# Reading an Interface Swap by Swap: A Nanobody Against uL23

The target is the large ribosomal subunit protein uL23 from Bacteria.

Target sequence, numbered sequentially along the chain: MDVYYVIKEPLITEKVTQGKAEVNKYYFSVDPQATKDDVKKAVEKIFKVNVTGVRTITVHGKARVNPRSRRPIPAQKWKKAIVTLKKGNKIELFEGV

Starting nanobody, also numbered sequentially rather than by an antibody scheme: QVQLVESGGGLVQAGDSLTLSCAASGRTSSAYIMGWFRQHPGKEREFVASIILISGDTYYADSVKGRFTISRDDVKNMVYLQMNSLKPEDTAVYYCAASTRFNGPDDPRYYKYWGQGTQVTVSS

Backbone model:
């Protein structure tokens, strides 16, 4: 899988910034079909860092109703990756808004 | 917010060269991909070229490979499109765009910020 199709976007939320500080861990939304090895290879290539660990979590969103159209919005399934870097490696991530 | 302003468009003859510039301002550090798209009269926007800002990797539409070169100046927050060997079919409005995602360098749906466009007209 092309590395620019594995990693979608960084996950920067209040929970991540307010949570227990975990040094060298970074959170990304990734392709649902991406493996841990795919994520490791992509992060190492894109950011030129050494990855020591990857965890993936399948996230299930809640089903909702579109308040305007009154049509159901089905639950969305997406994959989160938690990437641990070698000591001294950093990735600078910025809010996308 | 990222604001994008294109410049450098104009009228040229077939075979000529032209350089488009895109000035980025605002929270430019949140942009990971910069790209050029173009829109022919009555048609949808089509991909031209893009650059991954962190790695420098570039992507080109087949129709412009070998003729167009995308480049950047990180100090000035500028992205350029060097267009050589221009053809009448290159006539379009050219748009600079920025994405806050790492994926889909050739997909306009993933680009969040867009410039106003600059007209390029290539006469035969």
């Amino acid at each position: 899988m092309d590395v620019y199709y594995v990693i979608k976007e960084p996950l920067i939320t209040e929970k991540v910034t307010q949570g227990k500080a975990e040094v060298n861990k970074y959170y990304f939304s990734v392709d649902p079909q991406a493996t841990k090895d795919d994520v490791k290879k992509a992060v190492e290539k894109i950011f030129k860092v050494n990855v020591t660990g990857v965890r993936t979590i399948t996230v299930h969103g809640k089903a909702r109703v579109n308040p305007r159209s009154r049509r159901p919005i089905p639950a969305q399934k997406w994959k989160k990756a938690i990437v641990t870097l070698k000591k001294g490696n950093k990735i600078e991530l910025f809010e996308g808004v | 917010q990222v604001q994008l302003v294109e410049s450098g468009g104009g009228l040229v003859q077939a075979g000529d060269s032209l350089t488009l510039s895109c000035a980025a301002s605002g929270r430019t550090s949140s942009a990971y991909i910069m790209g050029w798209f173009r829109q022919h009269p009555g048609k949808e926007r089509e991909f031209v070229a893009s650059i991954i800002l962190i790695s420098g990797d570039t992507y080109y539409a087949d129709s412009v490979k070998g003729r167009f070169t995308i480049s950047r100046d990180d100090v000035k927050n500028m992205v350029y499109l060097q267009m050589n060997s221009l053809k009448p079919e290159d006539t379009a409005v050219y748009y600079c765009a920025a994405s806050t995602r790492f994926n889909g360098p050739d997909d306009p749906r993933y680009y969040k910020y867009w410039g106003q466009g600059t007209q390029v007209t290539v006469s035969s």

Nothing here is measured at the bench: every structure and every verdict on binding comes from computational prediction.

## CDR2, the second loop

Round 1 makes two swaps in the binder's CDR2: Ile54Leu and Tyr59Gly. The first exchanges one greasy side chain for another of the same size; the second removes a large aromatic ring altogether. The starting design has no reliable modelled pose, so we cannot say what either old residue touches. The pair is computed to be neutral, and the starting design remains the baseline. The variant has no trustworthy pose either, so there are no contacts to explain the result.

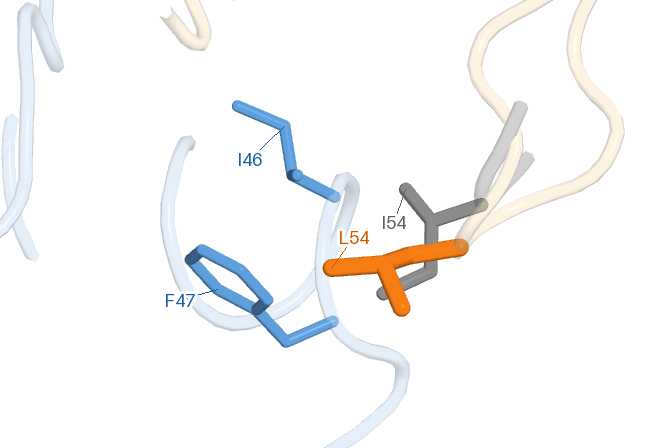
Close-up of Ile54Leu, with the old side chain in gray, the new one in orange and the target's Ile46 and Phe47 in blue. In every panel, a dashed line is a polar contact in that particular model; the text goes by what most predictions agree on, which may be fewer bonds.

Round 2 makes a single swap in the same loop, Ile52Tyr. Again, the old isoleucine has no dependable contacts to report. What might an aromatic ring with a hydroxyl do in its place? The modelled interface improves greatly, and Ile52Tyr is carried forward as the new baseline. A confident pose now appears, with the binder's Tyr52 against the target's Tyr4, in a loop, and Ile46, in a helix. A likely reason is that a broad aromatic side chain offers more surface to this greasy pair than isoleucine does.

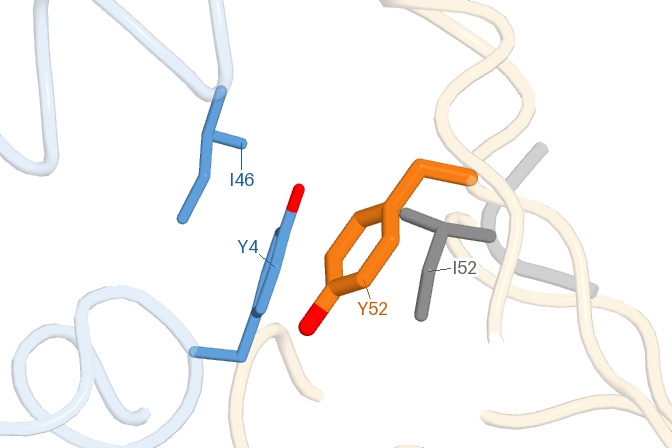
Close-up of Ile52Tyr with the target's Tyr4 and Ile46.

## CDR3 at position 106

Round 3 turns to CDR3 with Asp106Asn. In the baseline, the binder's Asp106 hydrogen-bonds to the target's Tyr5. Asparagine is nearly the same size and still polar, but it carries no charge. The variant scores below the baseline, which stays in place. The hydrogen bond to Tyr5 is still modelled, so the listed contacts do not account for the loss. The missing negative charge is one possible reason.

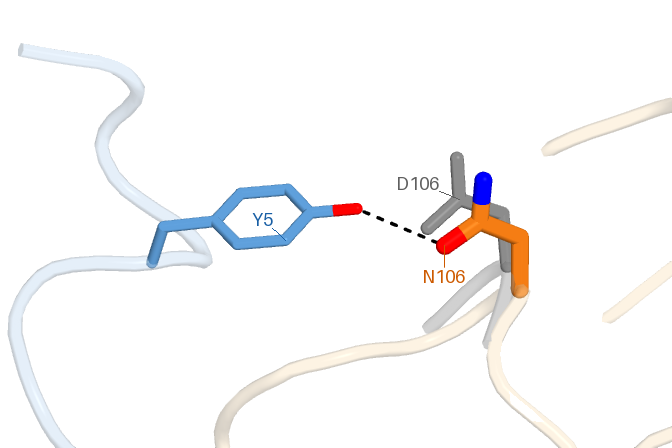
Close-up of Asp106Asn with the target's Tyr5.

## CDR1 and its partners

Round 4 combines Ser29Ile in CDR1 with Tyr52Lys in CDR2. In the baseline, Ser29 sits against the target's Phe94, in a loop near the end of the chain, while Tyr52 covers Tyr4 and Ile46. The combination is computed to be strongly unfavorable, and the baseline is kept. The confident pose disappears, and with it any reliable contacts for either new residue. Lysine replaces an aromatic ring with a charged chain, which plausibly suits Tyr4 and Ile46 less well. Still, the two swaps arrive together, so the loss cannot be assigned to either one.

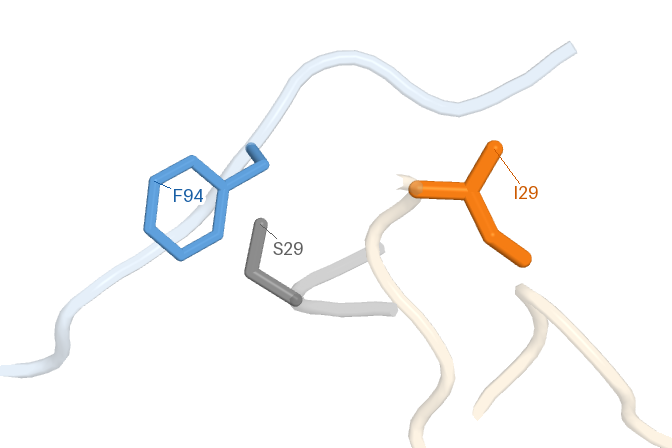
Close-up of Ser29Ile, laid onto the earlier design's pose, with the target's Phe94.

Round 5 makes one swap in CDR1, Tyr32Phe. The baseline's Tyr32 packs against the target's Pro10, in a strand, and its side chain hydrogen-bonds to the backbone of Phe94. Phenylalanine keeps the ring and drops only the hydroxyl. The result is a predicted loss, and Tyr32 stays. The new Phe32 rests on Leu93 instead, with neither the Pro10 contact nor the hydrogen bond. Since the hydroxyl is the only group removed, it probably earns its place here.

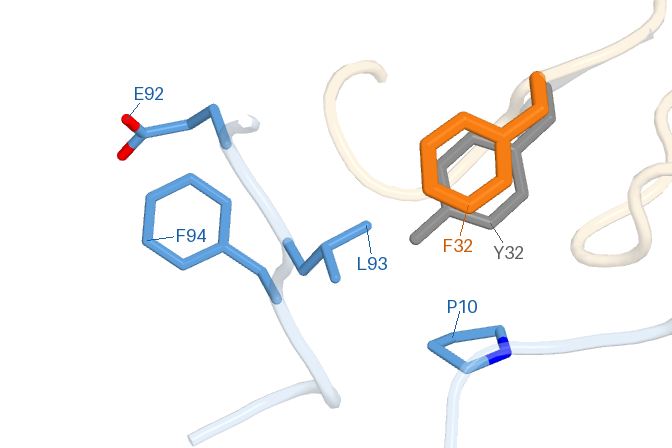
Close-up of Tyr32Phe with the target's Pro10, Glu92, Leu93 and Phe94.

Round 6 returns to position 29 with Ser29Thr, a swap that keeps the hydroxyl and adds one methyl group. The old serine packs on the target's Phe94. This time the variant scores level with the baseline, which does not change. Thr29 makes only a marginal contact with Phe94, while the binder's unchanged Tyr32 gains contacts with Leu93 and Phe94. Those shifts may offset one another, though the contacts alone cannot prove it.

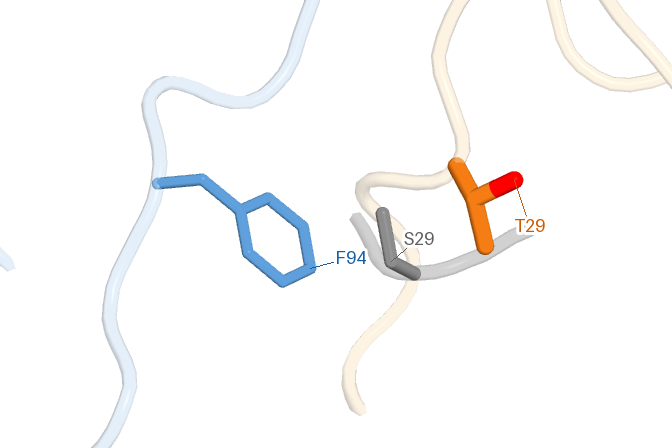
Close-up of Ser29Thr with the target's Phe94.

Round 7 pairs Tyr32Val in CDR1 with Gly104Phe in CDR3. Tyr32 has the Pro10 packing and the hydrogen bond to Phe94's backbone already described. Gly104, which has no side chain, shares a backbone-to-backbone hydrogen bond with the target's Tyr4. One swap therefore shrinks a side chain, and the other introduces a large one. The modelled interface deteriorates badly, and neither swap is adopted. No confident pose remains to show what the new residues do. Valine lacks both the ring and the hydroxyl of tyrosine, which may contribute, but this round cannot separate its effect from that of Phe104.

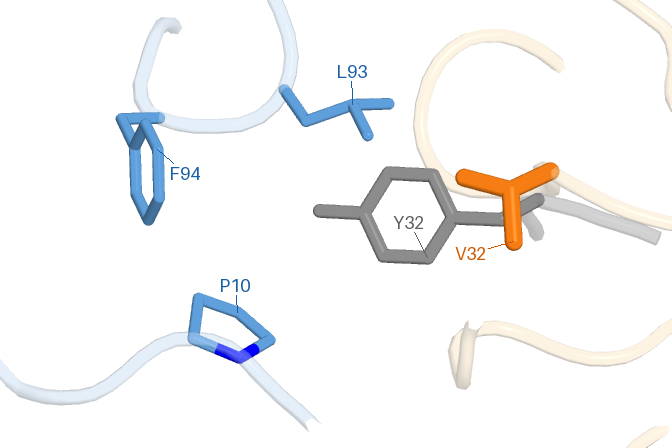
Close-up of Tyr32Val with the target's Pro10, Leu93 and Phe94.

## CDR3 at positions 104 and 106

Round 8 tests position 104 alone, with Gly104Arg. The baseline glycine contributes its backbone hydrogen bond with the target's Tyr4. Arginine brings a long, positively charged side chain. The swap is computed to be unfavorable, so glycine stays. Arg104 retains the backbone bond and even adds packing on Tyr5, so a simple tally of contacts would point the other way. Perhaps there is little room for a side chain here, but the contacts do not show this directly.

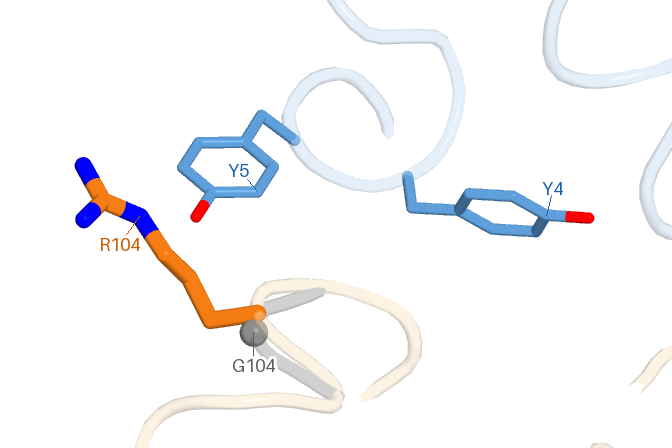
Close-up of Gly104Arg with the target's Tyr4 and Tyr5.

Round 9 keeps to the same position with Gly104Leu, starting from the same backbone bond to Tyr4. Leucine is shorter than arginine, uncharged and greasy, and the target's nearby surface includes two tyrosines. The variant scores far below the baseline, and Gly104 is retained. The confident pose is lost, leaving no contacts to interpret. The result is consistent with a position that tolerates side chains poorly, whether charged or greasy.

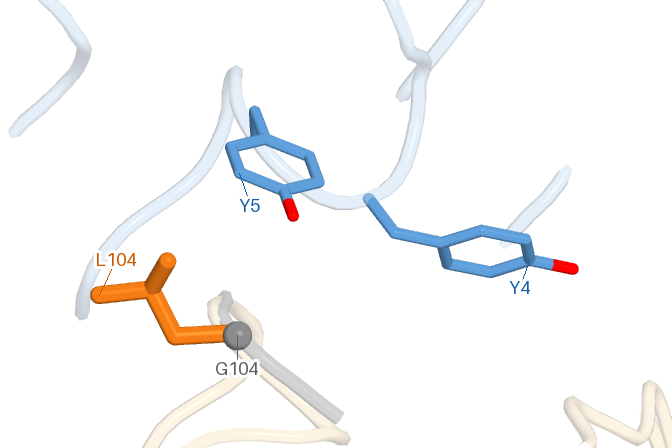
Close-up of Gly104Leu with the target's Tyr4 and Tyr5.

Round 10 goes back to position 106 with Asp106Glu. The old aspartate hydrogen-bonds to the target's Tyr5; glutamate has the same charge on a chain one carbon longer. The outcome is a predicted loss, and Asp106 remains. Glu106 still bonds to Tyr5, but contacts elsewhere vanish: the binder's Ser55 leaves Lys48, Gly104 loses its backbone bond with Tyr4, and Pro105 no longer packs on Tyr4. The extra length may disturb the neighbouring fit. Charge alone, then, does not appear to be enough at this position.

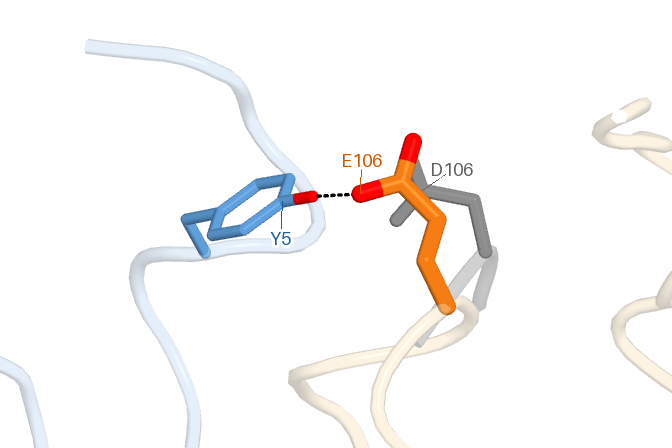
Close-up of Asp106Glu with the target's Tyr5.

## CDR2 and CDR3 side by side, with the edge at CDR1

Round 11 joins Ile54Thr in CDR2 with Asn103Asp in CDR3. In the baseline, Ile54 packs on the helix residue Phe47 of the target. Asn103 packs on Tyr5 and Lys8 and shares a backbone-to-backbone hydrogen bond with Ile7. The pair is computed to be favorable, and both swaps enter the new baseline. Thr54 and Asp103 keep all of those contacts, while the binder's Ser55 gains packing on Phe47 and Tyr110 gains packing on Tyr5. A negative charge near Lys8 is a plausible help, although no salt bridge is modelled. Neither swap is tested alone, so the credit stays shared.

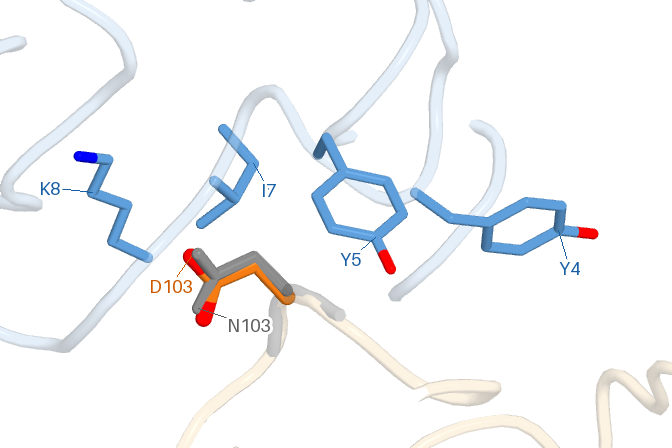
Close-up of Asn103Asp with the target's Tyr4, Tyr5, Ile7 and Lys8.

Round 12 tries Gly104Ser on this updated baseline. The glycine still has its backbone hydrogen bond with Tyr4, and serine is about the smallest polar side chain one could add. Even so, the modelled interface deteriorates, and the glycine is kept. Ser104 preserves the backbone bond and packs on Tyr5. Around it, Ser55 trades Phe47 for Ile46, Phe102 gains Ile46, and Tyr110 loses Tyr5. Even a small side chain seems to carry a cost here, perhaps by shifting its neighbours.

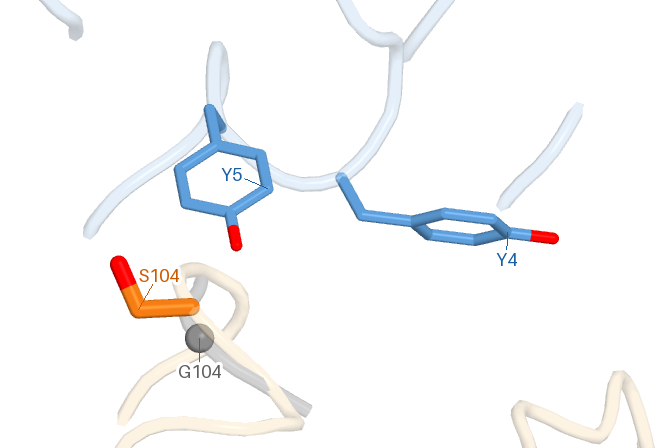
Close-up of Gly104Ser with the target's Tyr4 and Tyr5.

Round 13 makes the swap Ser30Thr in CDR1. The old serine has no steady contact with the target, so the question is whether an extra methyl group can find one. The change is computed to be neutral, and the baseline stands. Thr30 only grazes the target's Phe94, Glu95 and Gly96. Such slight contact probably adds too little to matter.

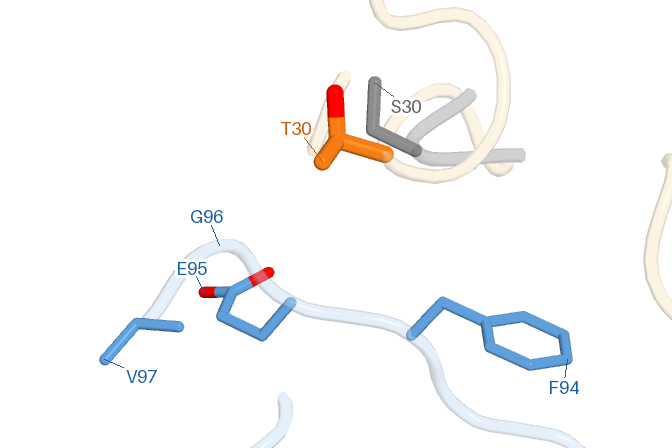
Close-up of Ser30Thr with the target's Phe94, Glu95, Gly96 and Val97.

Round 14 revisits position 103 with Asp103Phe. The baseline's Asp103 packs on Tyr5 and Lys8 and holds the backbone-to-backbone bond with Ile7. Phenylalanine offers a greasy ring in place of a compact charge. The variant scores far below the baseline, which is unchanged. Phe103 still packs on Tyr5 and Lys8, but the bond with Ile7 is gone. Ser55 loses its hydrogen bond to Ile46's backbone and its packing on Phe47, and Tyr110 loses Tyr5. New contacts from Asp57 to Tyr4 and from Pro105 to Tyr5 do not make up for this. The bulk of the ring is a likely cause.

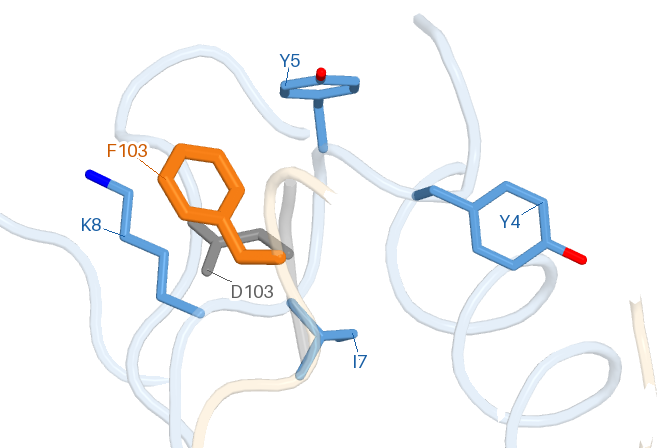
Close-up of Asp103Phe with the target's Tyr4, Tyr5, Ile7 and Lys8.

Round 15 changes CDR2 with Asp57Val. The old aspartate is well connected: it hydrogen-bonds to the target's Tyr4 and forms a salt bridge with Lys45. Valine can do neither through its side chain. Yet the result is a predicted gain, and Asp57Val joins the baseline. Val57 packs on Ile46 and Lys48 instead. The likely reason is that a greasy side chain suits Ile46 and the carbon chain of Lys48, and that this outweighs the lost polar contacts in the model.

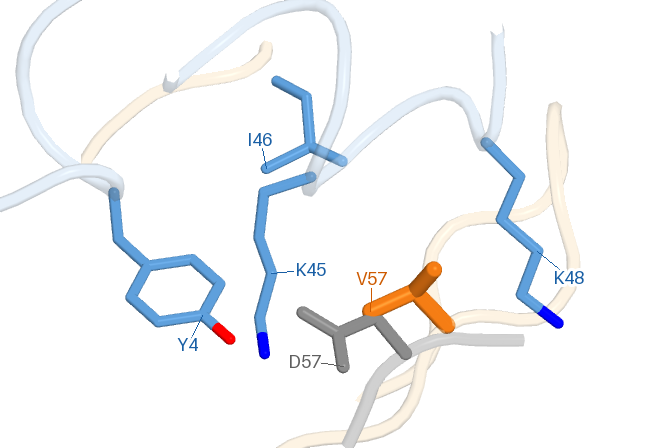
Close-up of Asp57Val with the target's Tyr4, Lys45, Ile46 and Lys48.

## CDR3 at positions 102 and 106

Round 16 makes the swap Phe102Leu. The baseline's Phe102 is the most connected residue in the binder, packing on the target's Ile7, Lys8, Glu9, Pro10, Phe28, Phe47 and Leu93. It also shares a backbone-to-backbone hydrogen bond with Lys8. There is no clear predicted change, and phenylalanine stays. Leu102 gives up the packing on Lys8 and Leu93 but keeps the rest, including the backbone bond. Both side chains are greasy and sizeable, which may be what this site chiefly needs.

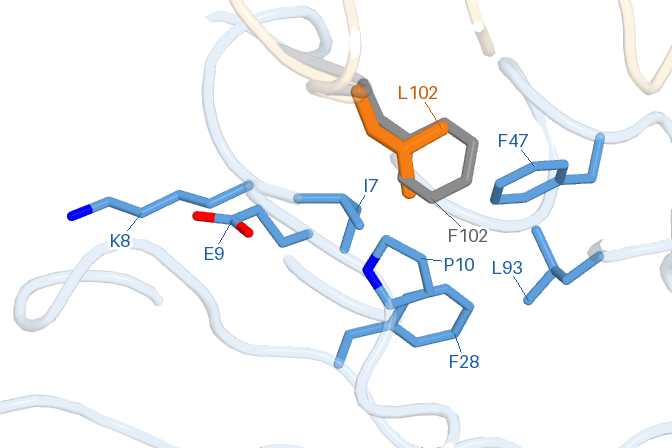
Close-up of Phe102Leu with the target's Ile7, Lys8, Glu9, Pro10, Phe28, Phe47 and Leu93.

Round 17 places an aromatic ring at position 106 with Asp106Phe. The aspartate's contact is its hydrogen bond to Tyr5. The swap is computed to be unfavorable, and Asp106 is kept. Phe106 packs on Tyr4 but cannot replace the side-chain hydrogen bond. Meanwhile, Tyr52 loses its contact with Tyr4, and Val57 loses Ile46. The likely reason is the exchange of a polar, charged group for a greasy one.

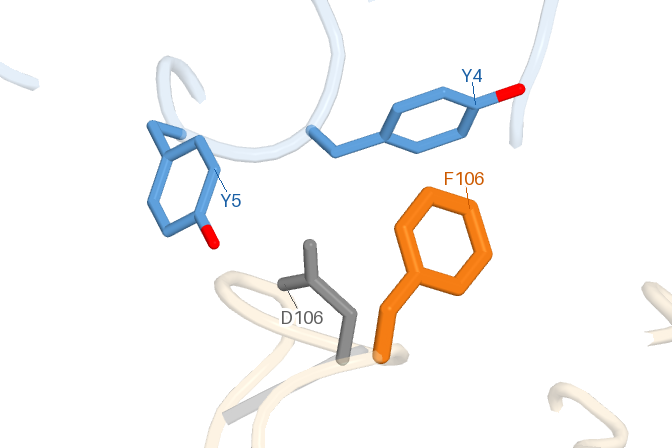
Close-up of Asp106Phe with the target's Tyr4 and Tyr5.

## The whole interface

The best design overall is the baseline set in Round 15. It carries Ile52Tyr, Ile54Thr, Asp57Val and Asn103Asp, and is predicted to be far better than the starting nanobody.

Final sequence: QVQLVESGGGLVQAGDSLTLSCAASGRTSSAYIMGWFRQHPGKEREFVASIYLTSGVTYYADSVKGRFTISRDDVKNMVYLQMNSLKPEDTAVYYCAASTRFDGPDDPRYYKYWGQGTQVTVSS

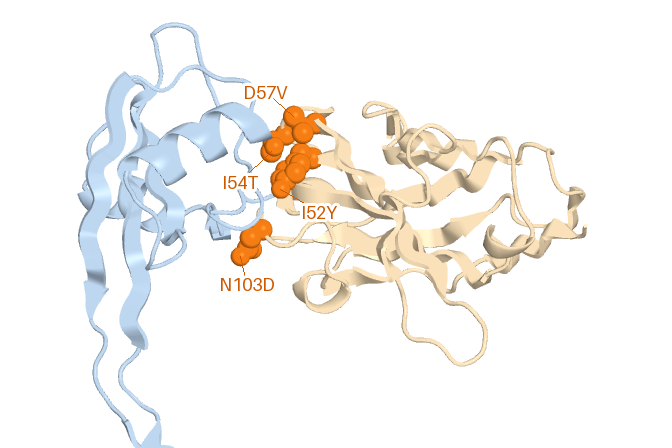
The whole final complex, with the target in pale blue, the binder in pale orange and the side chains that differ from the start as orange spheres.

## What this target wants from a binder

The predictions favor a binder that covers the greasy patch formed by Tyr4, Ile46 and Phe47 while keeping a few polar contacts around it. In CDR2, position 52 favors tyrosine over isoleucine; lysine there appears only in a losing pair, so its own cost is uncertain. Position 57 favors valine over aspartate, a reminder that a salt bridge is not always worth more than greasy packing. Threonine at 54 is part of a favorable pair, but its own contribution is unknown.

In CDR3, position 102 calls for a large greasy side chain, with phenylalanine and leucine predicted to serve about equally. Position 103 accepts aspartate and strongly disfavors phenylalanine; whether aspartate beats asparagine by itself remains open. Position 104 is best left as glycine, since serine, arginine and leucine all score lower when tried alone. Position 106 favors aspartate: asparagine, glutamate and phenylalanine each lose ground, which suggests that charge and length both matter.

In CDR1, tyrosine at 32 is favored over phenylalanine, probably for its hydroxyl. Positions 29 and 30 are more forgiving, with serine and threonine nearly interchangeable. Arg101, modelled in a salt bridge with the target's Glu9 but also close to the like-charged Lys8, is never varied, so its value is untested.

The main things to avoid are side chains at 104, bulk at 103, and any change at 106 that sacrifices aspartate's charge or compact size. It is also unwise to judge a swap by its own contacts alone: several losing variants keep theirs while neighbouring residues lose their grip.